Researcher: The target is Stage III sporulation protein D from Eubacteriales.

Target sequence: MERNIERILREARYVLENKCTVREGAKKFGVSKSTFHADITYKLKDVDKETYEKVQRLMDYHFSIRHLRGGEATKRKYKQSKTPV

Starting binder: EDEWEEAVDIVEEEAEEDEMEFLTDLAALAWRIFKSIPKVKNFGIARSVIDRMQKLLKEQEKKADKKDKDLQEIFKVQKKDLKELRKNLKKAE

Predicted complex (target, then binder):
Amino acid sequence: MERNIERILREARYVLENKCTVREGAKKFGVSKSTFHADITYKLKDVDKETYEKVQRLMDYHFSIRHLRGGEATKRKYKQSKTPV
Amino acid sequence: EDEWEEAVDIVEEEAEEDEMEFLTDLAALAWRIFKSIPKVKNFGIARSVIDRMQKLLKEQEKKADKKDKDLQEIFKVQKKDLKELRKNLKKAE
Repeated sequence: MERNIERILREARYVLENKCTVREGAKKFGVSKSTFHADITYKLKDVDKETYEKVQRLMDYHFSIRHLRGGEATKRKYKQSKTPV
Repeated sequence: EDEWEEAVDIVEEEAEEDEMEFLTDLAALAWRIFKSIPKVKNFGIARSVIDRMQKLLKEQEKKADKKDKDLQEIFKVQKKDLKELRKNLKKAE
């Protein structure tokens, strides 16, 4: 039995299907945030490079929308209504 | 490439707020730059952005929990990835 390969693949599938954050995924799978991050990044790359690329594209998409509008932390720092003349 | 400077500013702010968001977004930016290397027109800006990313990663590593082995490996892998990204940029130049 491969030690964590099945867990890594289940975590990656869950991320792709639910578009969850590392914090949310770690809670779902009962692992630390560091473990979940490692599982869906560098460990996944060694397990299934094609799935890894899909996860990376999703992370890039999430980063992009935080720039534009969607990220709460980014939005709090860039709100135009808070920039008076 | 101008977008990359703004992106790294955001990653820098995240370094002070949320370690996992910082690591996630730094990796996403590195991946975006990697995919864009064939289209780079201003290598000075690209190098500067990568240098800032490397600096931020090293600074965050100093603050990271040394007893968290998965976290330590994340930093090790991301440092290696940024070095390779810089080498790929230089090779394309």

Modeller: Every structure and effect here comes from computational prediction rather than measurement.

Researcher: What do I74→M and Q78→M do in the binder's fourth helix? I74 rests against target S34, H37 and A38, while Q78 only grazes H37.

Modeller: Predicted affinity decreases, so the starting design remains the reference. M74 keeps isoleucine's partners and adds target Y42, but M78 finds no steady partner. A flexible methionine may fit less snugly than branched isoleucine, though either replacement could be responsible.

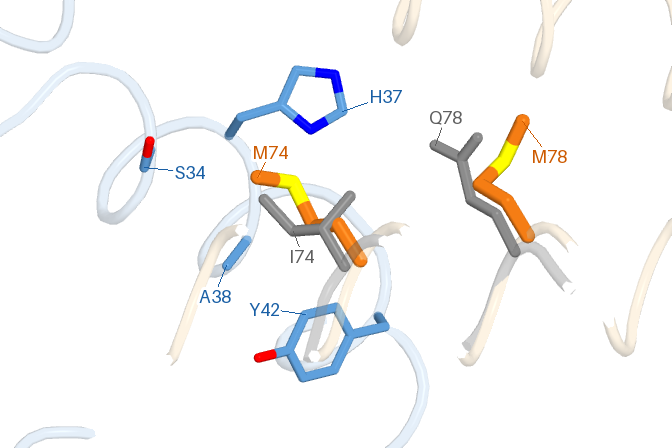
I74→M and Q78→M near target S34, H37, A38 and Y42, with old side chains gray, new ones orange and target residues blue. Only one of the repeated predictions is pictured each time, with dashes for its possible hydrogen bonds; only those that persist from model to model count as bonds in the text.

Researcher: And D25→M with D70→W? D25, in helix 2, touches target F63 and forms a salt bridge with R66. D70, in helix 4, lies against target S34 and T35, hydrogen-bonding to T35 and pairing with K43.

Modeller: Predicted affinity falls sharply, and the binder has no reliable placement. A bulky tryptophan may be ill suited to D70's polar site, but the two effects are not separated.

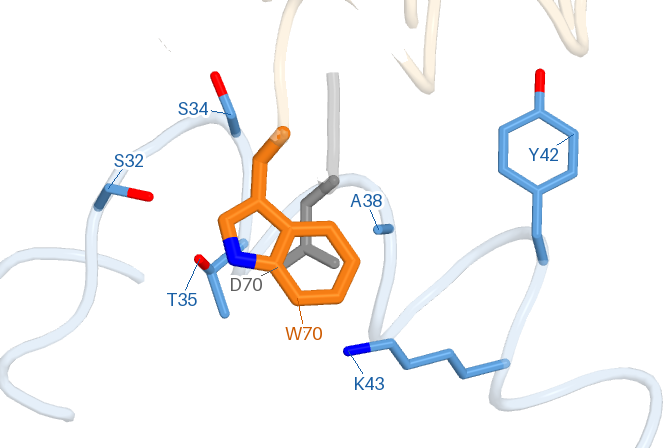
D70→W beside target S34, T35, Y42 and K43.

Researcher: In helix 1, A7 touches target F63. What about A7→R?

Modeller: It is predicted to be helpful, and this becomes the reference. R7 still lies against F63 and hydrogen-bonds to the target backbone at F63 and R66. Binder I10 and E13 also gain contact with target L68. The longer side chain probably helps by offering both a surface for packing and a polar tip.

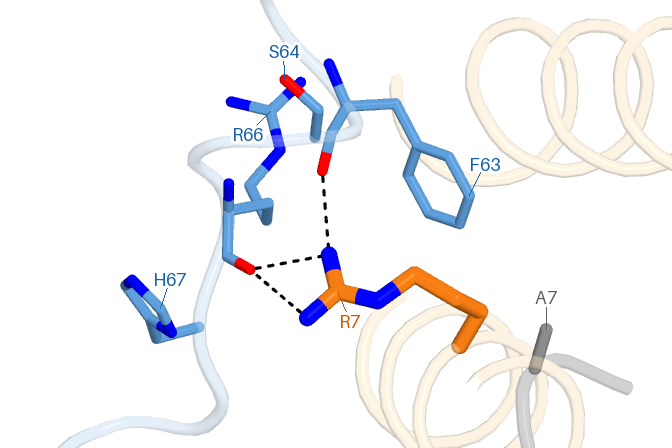
A7→R with target F63, S64, R66 and H67.

Researcher: What if D25→F alone replaces the aspartate beside target F63 and R66?

Modeller: Predicted affinity is about the same, so the reference stays. F25 lies against both residues, perhaps making up for the lost salt bridge. Binder R7 trades its backbone hydrogen bonds for a salt bridge with target D60.

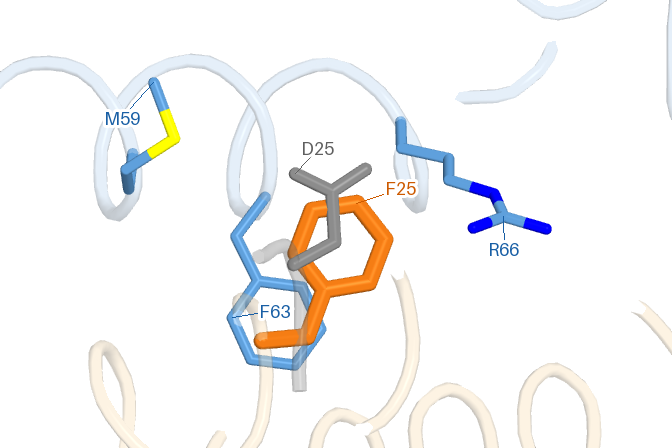
D25→F near target M59, F63 and R66.

Researcher: Suppose R7→A accompanies D25→W. R7 bonds to the target backbone, and both old residues touch target F63.

Modeller: The pair is predicted to be harmful and is dropped. W25 covers target H62, F63 and R66, but A7 keeps only F63, and helix 1 loses touch with target L68 and R69. Undoing the arginine's earlier benefit is a plausible cause, though tryptophan may contribute.

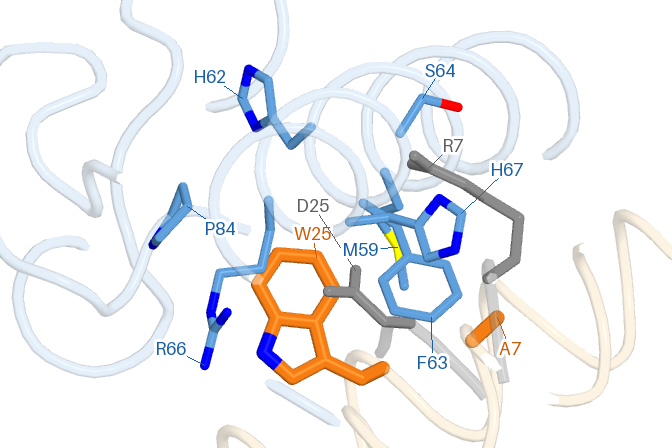
R7→A and D25→W around target H62, F63, R66 and H67.

Researcher: How do D18→E and D25→E fare? D18, in the loop before helix 2, pairs with target R23, and D25 with R66.

Modeller: Predicted affinity goes down, leaving the reference in place. E25 preserves aspartate's contacts, whereas E18 switches to target K33. The extra length may suit the R23 pairing poorly, although binder R7 also rearranges.

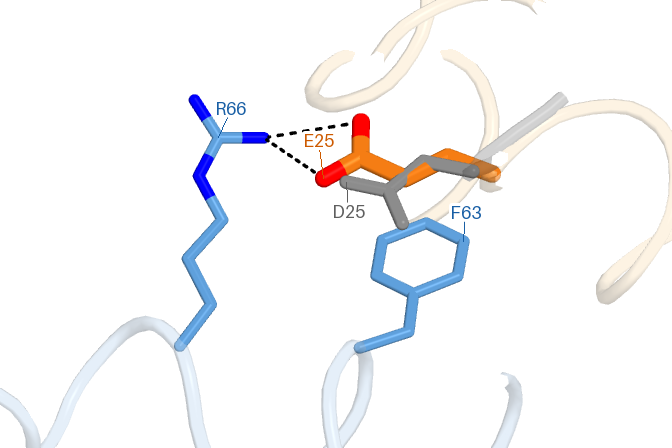
D25→E beside target F63 and R66.

Researcher: E17, in helix 1, forms a salt bridge with target R69. What happens with E17→A plus D25→G, which removes the side chain facing target F63 and R66?

Modeller: They are predicted to be harmless, with no gain to carry forward. A17 has no steady contact and G25 scarcely reaches F63. Both salt bridges appear dispensable, perhaps because they are exposed to water.

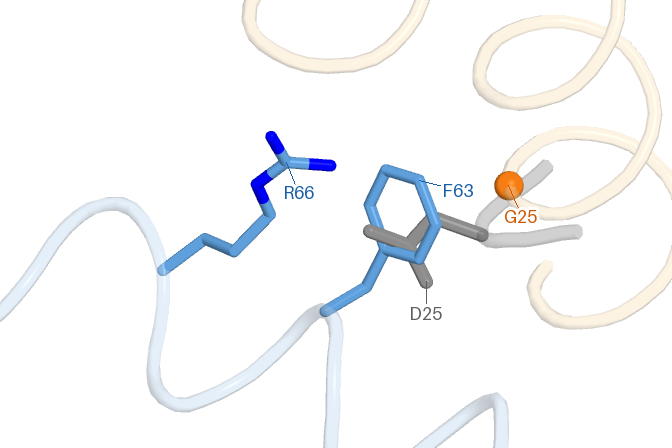
D25→G near target F63 and R66.

Researcher: What about E13→L and D18→M? E13 touches target L68, and D18 pairs with target R23.

Modeller: A large decrease in predicted affinity rules them out, and no dependable pose emerges. Methionine cannot form the R23 salt bridge, which again points toward D18. However, L13 also removes an acid near the target's arginines.

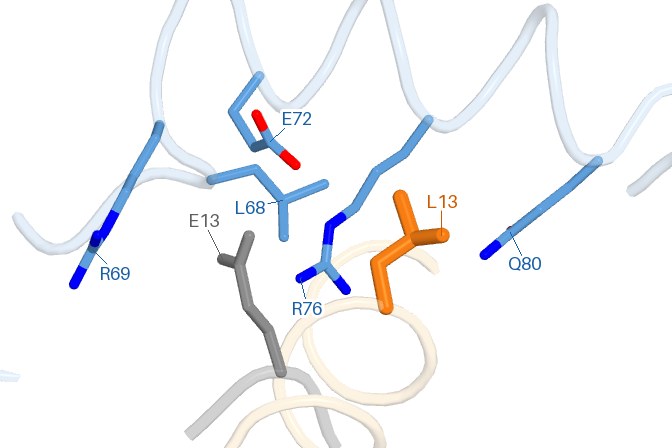
E13→L overlaid on the reference pose, near target L68, R69, E72 and R76.

Researcher: In helix 2, T24 hydrogen-bonds to target H37 and touches M59, while A28 meets F63. What do T24→Y and A28→W give?

Modeller: They are predicted to be very harmful, with no convincing bound arrangement, and neither is kept. Large rings probably crowd a face where small side chains let the helix sit close.

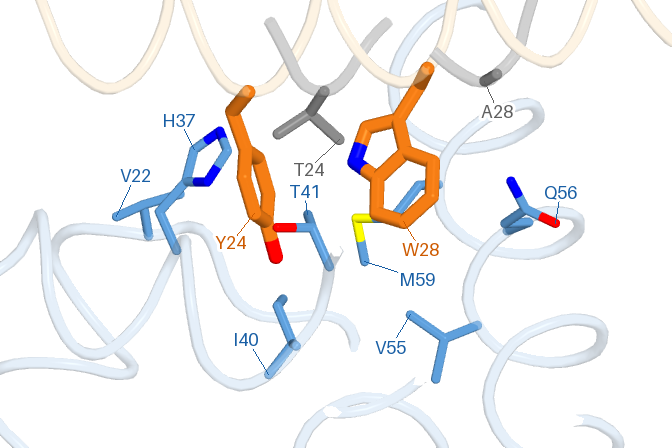
T24→Y and A28→W among target H37, T41, Q56 and M59.

Researcher: And L23→A with D68→A? L23, in helix 2, leans on target H37. D68, in the loop before helix 4, hydrogen-bonds to target S34.

Modeller: Predicted affinity drops steeply and the pose becomes uncertain, so the reference stands. Alanine offers neither leucine's reach nor aspartate's hydrogen bond, and either loss might matter.

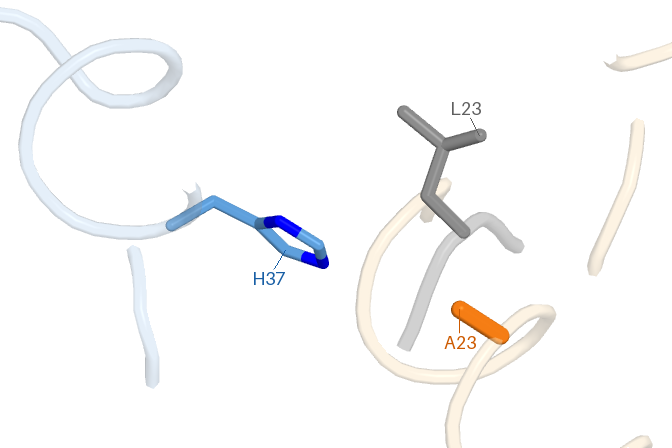
L23→A overlaid on the reference pose, beside target H37.

Researcher: What does R7→M do with D25→L? Both old residues touch target F63, with R7 bonding to the target backbone and D25 to R66.

Modeller: Predicted affinity hardly moves, and the reference is retained. M7 contacts target F63 and H67, while L25 rests on F63. Nonpolar packing apparently can substitute for those polar bonds, so length may matter more than charge at position 7.

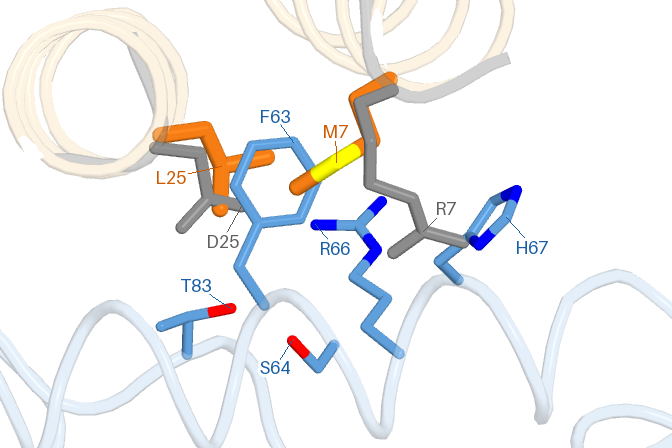
R7→M and D25→L around target F63, S64, R66 and H67.

Researcher: What about D70→K alone, where aspartate bonds to target T35 and K43?

Modeller: Predicted affinity decreases greatly, no trustworthy pose remains, and D70 stays. Lysine would put a positive charge near K43 in place of a salt bridge. A need for a small acidic residue here would also fit the tryptophan design.

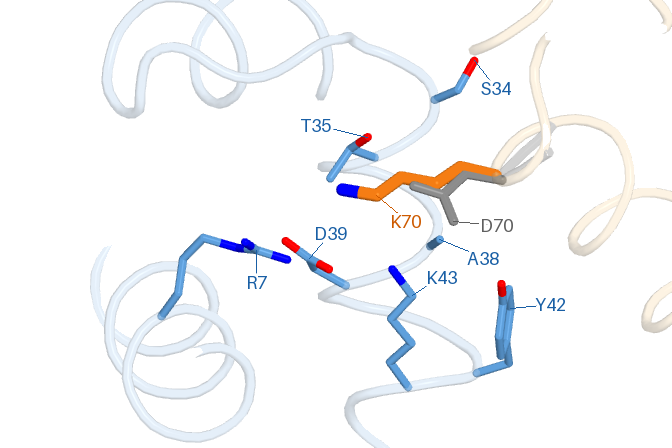
D70→K overlaid on the reference pose, near target T35, D39, Y42 and K43.

Researcher: How about D25→E with E73→V? D25 meets target F63 and R66, and E73, in helix 4, lies against target Y42.

Modeller: The predicted effect is neutral, so neither is adopted. V73 still touches Y42, suggesting that this contact needs no charge. E25 keeps F63 but loses the salt bridge. Its tolerance here makes D18→E the likelier cause of the earlier decrease.

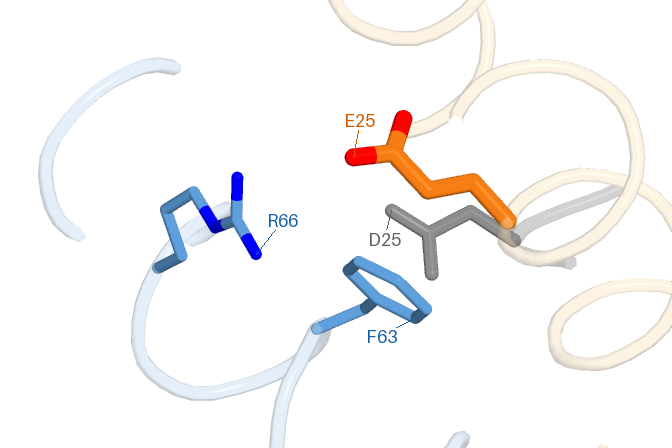
D25→E with target F63 and R66.

Researcher: I10, in helix 1, touches target R66, H67 and L68, while binder D68 bonds to target S34. What follows from I10→V and D68→P?

Modeller: The pair is predicted to be strongly harmful and is discarded, with the binder's position unresolved. Valine shortens a packing side chain, while proline removes the hydrogen bond and constrains the loop. Both designs replacing D68 fare badly, but each includes another change.

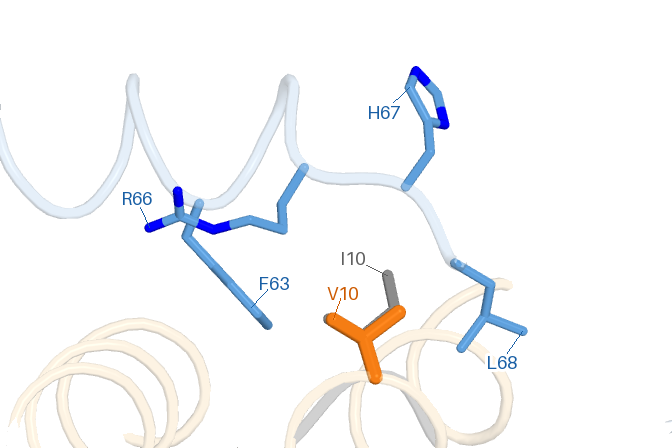
I10→V overlaid on the reference pose, near target F63, R66, H67 and L68.

Researcher: What about D25→L with A27→H in helix 2? D25 faces target F63 and R66, and A27 has no steady contact.

Modeller: Predicted affinity increases, making this the reference. The pose shifts, with H27 lying against target T41 and hydrogen-bonding to Y52, and L25 resting on F63. Binder R7 now pairs with target D60, and binder W31 bonds to target E53. Histidine's polar ring seems the likelier contributor, since L25 appears earlier in a neutral design, but it is never tested alone.

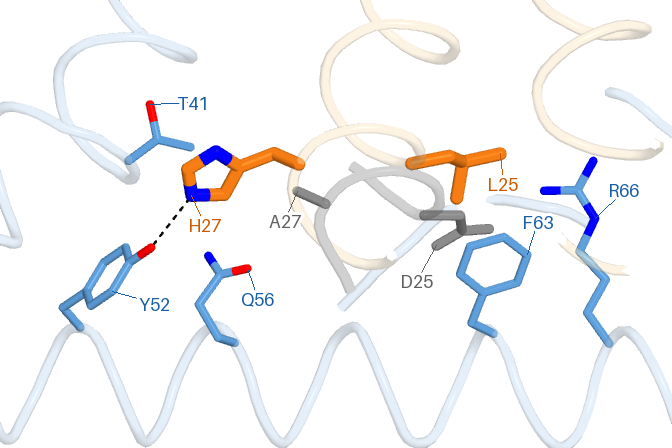
D25→L and A27→H with target T41, Y52, Q56, F63 and R66.

Researcher: And E16→K with M20→I? E16, in helix 1, has no steady partner. M20, in helix 2, touches target V22, K33, S34 and H37.

Modeller: These are predicted to be helpful and join the reference. K16 also lacks a steady partner, I20 keeps only V22 and K33, and binder H27 gains a hydrogen bond to target Q56. Compact isoleucine may let the helix settle better, but the contacts do not clearly explain the gain.

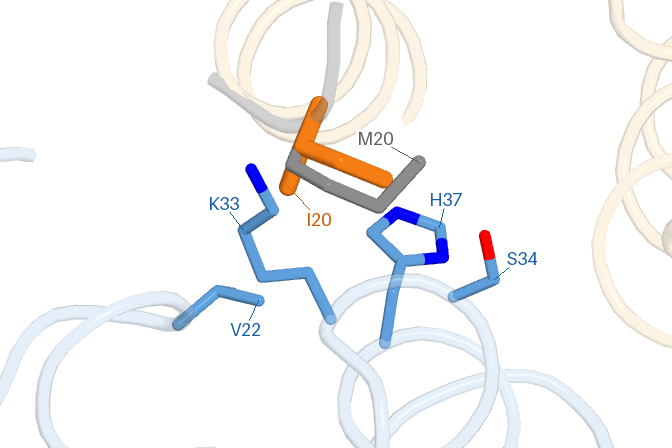
M20→I beside target V22, K33, S34 and H37.

Researcher: Which design is best overall?

Modeller: That last one, carrying A7→R, E16→K, M20→I, D25→L and A27→H. Its predicted affinity is far above the start's, and its interface is modelled with confidence.

Final binder: EDEWEERVDIVEEEAKEDEIEFLTLLHALAWRIFKSIPKVKNFGIARSVIDRMQKLLKEQEKKADKKDKDLQEIFKVQKKDLKELRKNLKKAE

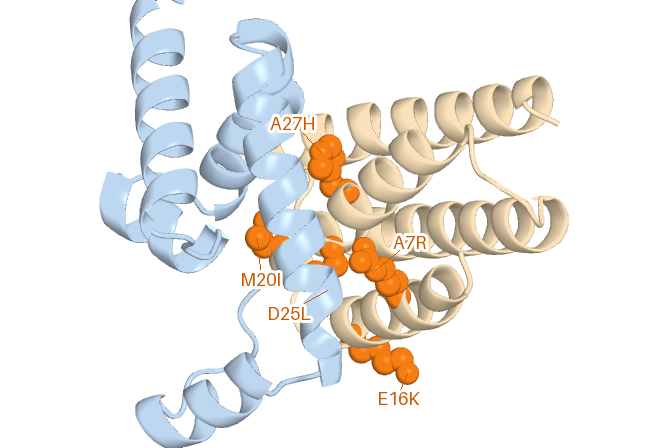
The final complex, with the target pale blue, the binder pale orange and side chains that differ from the start as orange spheres.

Researcher: What does this target want from a binder?

Modeller: The predictions favor covering target F63 with a long side chain at binder position 7, supported by I10, V11 and L25, though position 25 accepts varied residues. Along helix 2, they favor I20 against target V22, L23 against H37, and histidine at 27 reaching Y52 and Q56, with W31 and R32 meeting target D60. In helix 4, I74 lies against target H37 and A38, and positions 73 and 77 pack against Y42.

Aspartate is preferred at binder position 70, facing target T35 and K43, and probably at 18 and 68, facing R23 and S34. The predictions argue against a positive charge at 70 and, less certainly because the replacements come in pairs, against bulky rings at 24, 28 and 70 or smaller side chains at 10 and 23.